Designing an antibody against an SseB N-terminal domain protein

The target is an SseB protein N-terminal domain-containing protein from Saccharopolyspora.

Target sequence: MPEEPELVVVAERARRSEAGSRAVFKALARSYLYARTSEDAPLLHVADLGERGRWASVFSTRERLAATIGECDAIGMPGMDFLEFVPTGVGLVLDPRDPHALPCRRTCSTRRPQPSA

Starting antibody Fv, numbered sequentially along each chain: VH: EVQLVESGGGLVQPGGSLRLSCVASGLTVRVNSMSWVRQAPGKGLEWVSAIAGYNGKTYYSDSVKGRFTISRDSSMNTLYLQMDSLRVEDTAVYFCARLNLYKLEEYNKVVSYLEYWGQGTLVTVSS VL: QSVVTQPPSVSAAPGQKVTISCSGGSFFTDKVGVSWYQQLPGTAPKLLIYDNNRRASGIPDRFSGSKSGTSATLDITGLQTGDEADYYCGTFKDSSIPFVFGGGTKLTVL

All structures and outcomes here are computed, with each effect inferred by comparing predicted complexes rather than measured.

Problem. Heavy-chain Tyr102, in CDR-H3, rests against target Val46 and Pro87 and hydrogen-bonds to target Arg54. Light-chain Asp51, in CDR-L2, forms a salt bridge with that arginine. True or false: heavy-chain p.Tyr102Asp with light-chain p.Asp51Glu strengthens binding.

Solution. False; predicted binding gets far weaker. Glu51 keeps the salt bridge, but Asp102 only grazes target Leu43, Leu44 and Pro87, and the antibody shifts on the target. A short, charged side chain probably suits this nonpolar patch poorly, although the mutations are not tested separately.

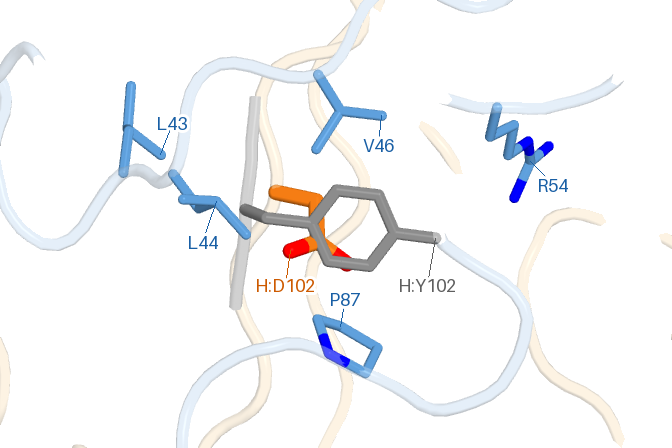
Heavy-chain p.Tyr102Asp, with the old side chain in gray, the new one in orange, and target residues including Val46, Arg54 and Pro87 in blue. Dashes in these pictures mark polar contacts in a single prediction; the text goes by what most predictions agree on, which may be fewer bonds.

Problem. Heavy-chain Tyr54, in CDR-H2, lies against target Ile75, Met77 and Phe85. Imagine a mutant that differs from the starting design only by p.Tyr54Arg. How would its affinity compare?

Solution. Its predicted affinity is lower. Arginine still reaches Ile75 and Met77 but loses Phe85. This hydrophobic cluster seems to prefer an aromatic ring to a flexible chain with a charged tip.

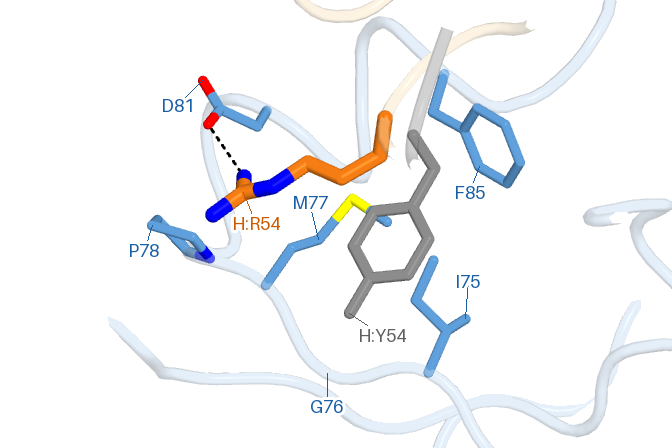
Heavy-chain p.Tyr54Arg beside target Ile75, Met77 and Phe85.

Problem. Heavy-chain Asn32, in CDR-H1, hydrogen-bonds to target Glu84. Heavy-chain Glu106, in CDR-H3, touches target Ala47 and hydrogen-bonds to the backbone of target Asp48. Weaker or stronger: the mutant with p.Asn32Tyr and p.Glu106Lys?

Solution. Weaker, by prediction. Tyr32 leans on Glu84 without a hydrogen bond, Lys106 makes no lasting contact, and heavy-chain Thr28 loses its backbone hydrogen bond to Glu84. Polar contacts vanish at both sites, so either mutation could be responsible.

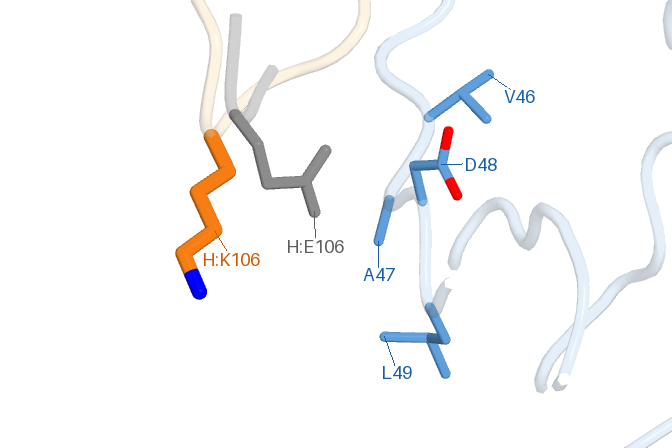
Heavy-chain p.Glu106Lys near target Val46, Ala47 and Asp48.

Problem. In heavy-chain CDR-H1, Leu27 only brushes target Glu84, while Val31 sits against target Asp81, Glu84 and Phe85. True or false: p.Leu27His with p.Val31Met strengthens binding.

Solution. False; predicted binding is essentially unchanged. His27 remains peripheral, and Met31 keeps valine's partners while extending to target Met77. The extra reach brings no evident benefit in this pairing, and the starting design remains the best design so far.

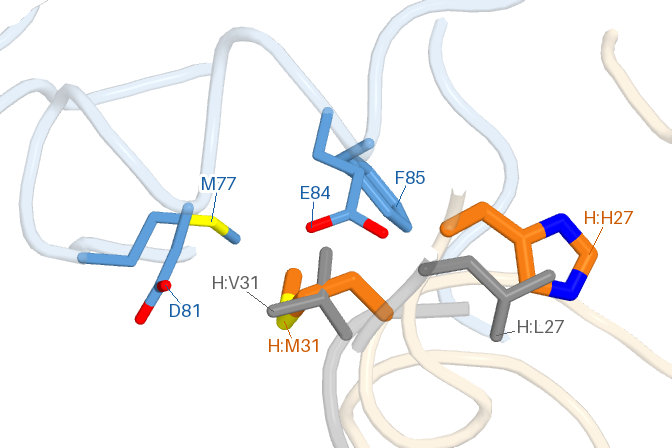
Heavy-chain p.Val31Met and p.Leu27His with target Met77, Asp81, Glu84 and Phe85.

Problem. Recall that heavy-chain Tyr102 touches target Val46 and Pro87, and that both it and light-chain Asp51 bond to target Arg54. Imagine a mutant with only heavy-chain p.Tyr102Val and light-chain p.Asp51Glu. How would its affinity compare with the best design so far?

Solution. The predicted affinity is lower. Val102 retains the nonpolar contacts and Glu51 the salt bridge, but the tyrosine's hydrogen bond is gone. The drop is smaller than with Asp102, which shared the same light-chain mutation. This suggests that position 102 needs nonpolar surface, and perhaps the hydroxyl too, though Glu51 may contribute to both losses.

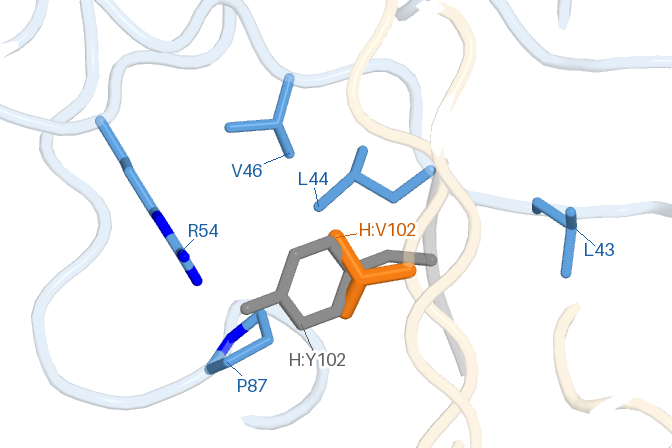
Heavy-chain p.Tyr102Val among target Val46, Arg54 and Pro87.

Problem. In heavy-chain CDR-H3, Leu101 and Lys103 both touch target Leu43, and the backbone of Lys103 hydrogen-bonds to the backbones of target Leu44 and Val46. Weaker or stronger: the mutant with p.Leu101Ile and p.Lys103Ile?

Solution. Stronger, in the prediction, and both mutations are carried forward. The isoleucines keep those contacts, Ile103 adds target His45, and heavy-chain Lys57 gains a hydrogen bond to the backbone of target Asp40. Isoleucine is hydrophobic and favors an extended backbone, which may suit this strand-like pairing. Neither mutation can be credited alone.

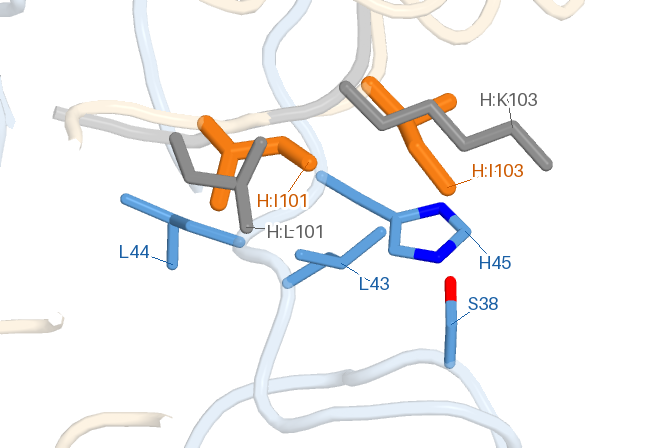
Heavy-chain p.Lys103Ile and p.Leu101Ile beside target Leu43, Leu44 and His45.

Problem. Heavy-chain Glu105, in CDR-H3, rests on target His45 and pairs its backbone with that of target Val46. True or false: adding p.Glu105Leu to the best design so far strengthens binding.

Solution. False; the modelled binding gets weaker. Leucine preserves both interactions, and some contacts even appear elsewhere, so the contacts do not explain the loss. An acidic side chain may simply be more at home beside the histidine.

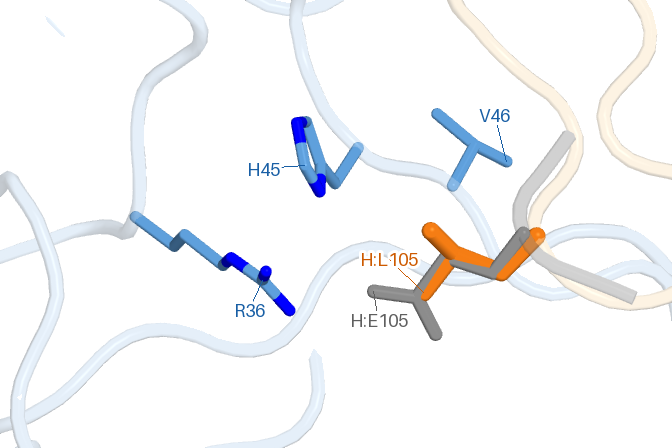
Heavy-chain p.Glu105Leu near target Arg36, His45 and Val46.

Problem. Heavy-chain Asn100, in CDR-H3, just grazes target Pro87, and light-chain Asp51 has its salt bridge to target Arg54. Imagine the best design so far with heavy-chain p.Asn100His and light-chain p.Asp51Asn. How would its affinity compare?

Solution. Lower affinity is predicted. His100 stays marginal, while neutral Asn51 gives up the salt bridge and only skims target Asp48. Heavy-chain Leu104 also loses touch with target Arg54. The missing charge is the likeliest cause, though it is not isolated.

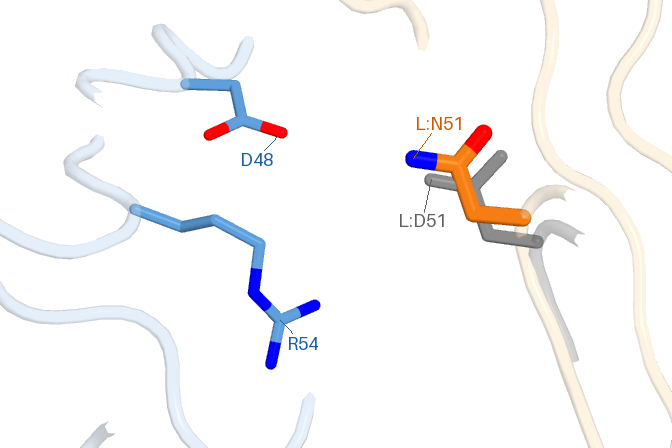
Light-chain p.Asp51Asn with target Asp48 and Arg54.

Problem. Light-chain Phe92, in CDR-L3, makes no lasting contact with the target. Weaker or stronger: the best design so far with p.Phe92Tyr?

Solution. Neither, according to the prediction. Tyrosine does not engage the target either, so its added hydroxyl presumably finds no partner there. The mutation is not kept.

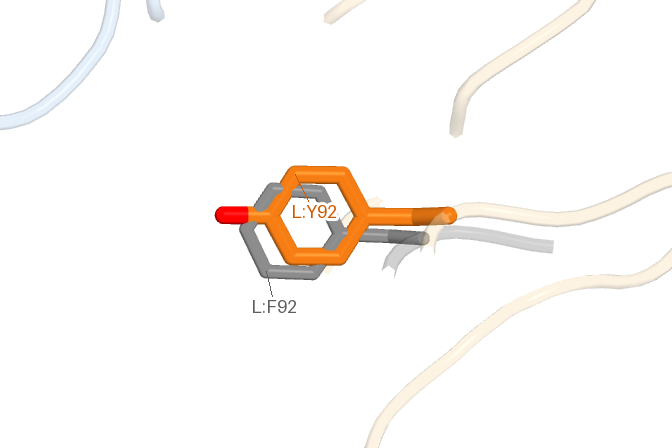
Light-chain p.Phe92Tyr, with no target residue close enough to be drawn.

Problem. Heavy-chain Thr28, in CDR-H1, hydrogen-bonds to target Glu84 through both its backbone and its side chain. Heavy-chain Ile103 lies against target Leu43 and His45. True or false: p.Thr28Val with p.Ile103Thr improves on the best design so far.

Solution. False; binding is predicted to weaken. The backbone bonds survive at both sites, but Val28 lacks the hydroxyl that bonded to Glu84, and Thr103 no longer presses on Leu43 or His45. Either loss could matter. Threonine is branched like isoleucine, so branching alone does not preserve those contacts.

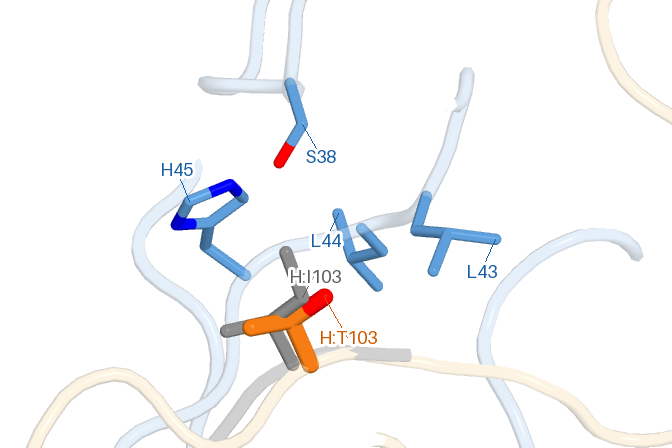
Heavy-chain p.Ile103Thr beside target Leu43, Leu44 and His45.

Problem. Heavy-chain Gly26, in CDR-H1, has no stable target contact, and heavy-chain Asn55, in CDR-H2, touches target Pro42. Imagine the best design so far with p.Gly26Phe and p.Asn55Leu. How would its affinity compare?

Solution. The computed affinity is comparable, and neither mutation is kept. Phe26 reaches target Gln114 near the C-terminus, and Leu55 trades Pro42 for target Ile75. A contact at the tail and an exchange of neighbors apparently add little overall.

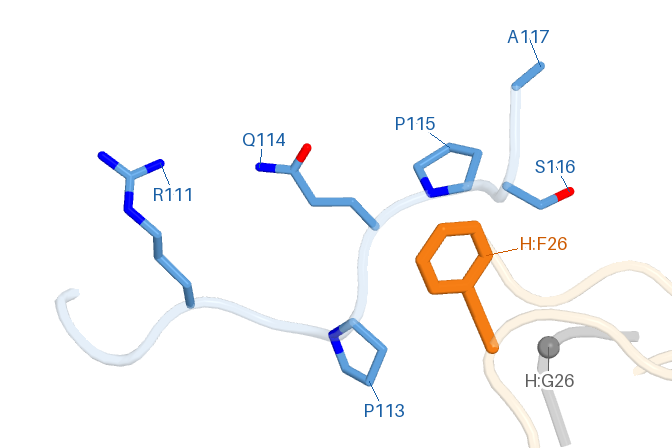
Heavy-chain p.Gly26Phe near target Pro113, Gln114 and Pro115.

Problem. In heavy-chain CDR-H3, Arg98 lightly brushes target Glu84, and Ile103 contacts target Leu43 and His45. Weaker or stronger: the best design so far with p.Arg98Tyr and p.Ile103Met?

Solution. Neither; predicted binding is about the same, so both are left behind. Tyr98 makes no lasting contact, and heavy-chain Asn32 loses its hydrogen bond to Glu84. Met103 keeps the backbone pairing and His45 but lets go of Leu43. Position 103 may therefore accept another sizable nonpolar residue, though the accompanying mutation clouds the comparison.

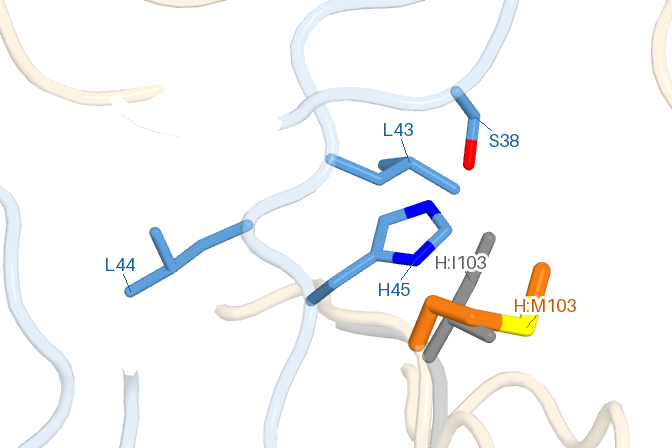
Heavy-chain p.Ile103Met beside target Leu43, Leu44 and His45.

Problem. Heavy-chain Tyr59, in CDR-H2, hydrogen-bonds to the backbone of target Asp40. True or false: p.Tyr59Arg strengthens the binding of the best design so far.

Solution. False; the predicted binding hardly changes, and tyrosine stays. Arg59 only skims target Asp40 and Ala41, forming no salt bridge despite the nearby acid. The tyrosine's hydrogen bond to this loop appears dispensable.

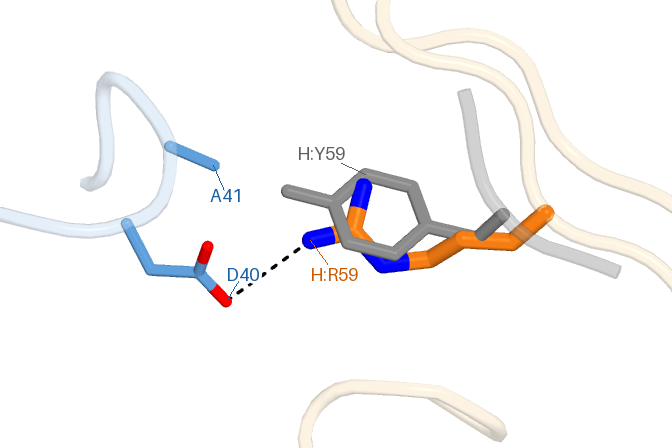
Heavy-chain p.Tyr59Arg near target Asp40 and Ala41.

Problem. Heavy-chain Val31 sits against target Asp81, Glu84 and Phe85 on a helix. Imagine a mutant that differs from the best design so far only by p.Val31Leu. How would its affinity compare?

Solution. Its predicted affinity is higher, and the mutation is kept. Leu31 touches Asp81 and Glu84 but not Phe85. Elsewhere, heavy-chain Arg98 gains a hydrogen bond to target Thr88, and heavy-chain Glu105 meets target Ala47. The local contacts do not explain the gain, which may come from a subtle reseating of the loops. Size alone is an unlikely reason, since the earlier Met31 mutant showed no predicted benefit.

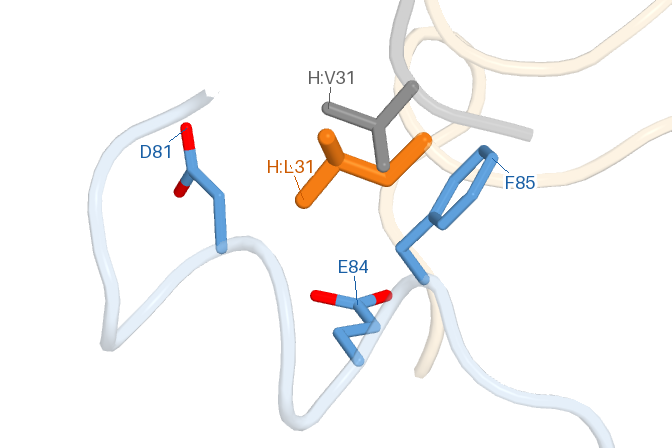
Heavy-chain p.Val31Leu with target Asp81, Glu84 and Phe85.

The best design overall carries heavy-chain p.Val31Leu, p.Leu101Ile and p.Lys103Ile. It is predicted to bind better than the starting design, and its modelled interface is moderately confident.

Final sequence: VH: EVQLVESGGGLVQPGGSLRLSCVASGLTVRLNSMSWVRQAPGKGLEWVSAIAGYNGKTYYSDSVKGRFTISRDSSMNTLYLQMDSLRVEDTAVYFCARLNIYILEEYNKVVSYLEYWGQGTLVTVSS VL: QSVVTQPPSVSAAPGQKVTISCSGGSFFTDKVGVSWYQQLPGTAPKLLIYDNNRRASGIPDRFSGSKSGTSATLDITGLQTGDEADYYCGTFKDSSIPFVFGGGTKLTVL

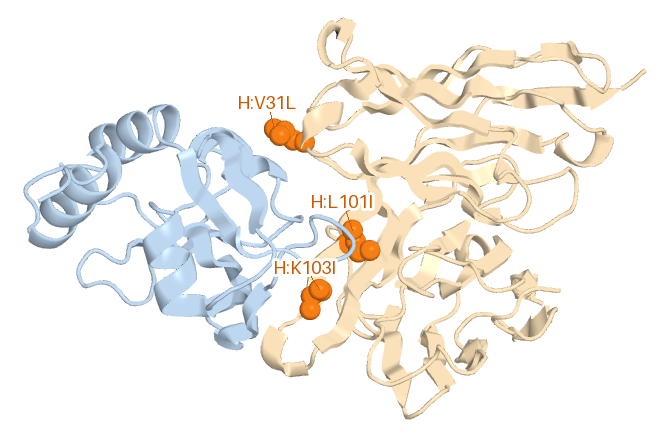
The whole final complex, with the target in pale blue, the antibody in pale orange, and side chains that differ from the start as orange spheres.

The predictions favor a binder whose CDR-H3 pairs its backbone with target Leu44 and Val46, through heavy-chain positions 103 and 105. Along this stretch they favor isoleucines at heavy-chain 101 and 103 against target Leu43 and His45, and glutamate at 105. Heavy-chain Tyr102 covers target Val46 and Pro87, and joins an acidic residue at light-chain 51 in holding target Arg54.

On the other side of the interface, the predictions favor an aromatic ring at heavy-chain 54 against target Ile75, Met77 and Phe85. They also favor leucine at heavy-chain 31 against the helix, with hydrogen-bonding side chains at heavy-chain 28 and 32 facing target Glu84. Heavy-chain Arg30 forms a salt bridge with target Asp81, but its importance is untested.

The predictions argue against putting charges on the hydrophobic patches, shrinking heavy-chain Tyr102, making heavy-chain Glu105 nonpolar, or removing the partners of target Arg54 and Glu84, although several of these lessons rest on paired mutations. The changes tried at heavy-chain 26, 27, 55 and 59 and light-chain 92 offer little predicted gain.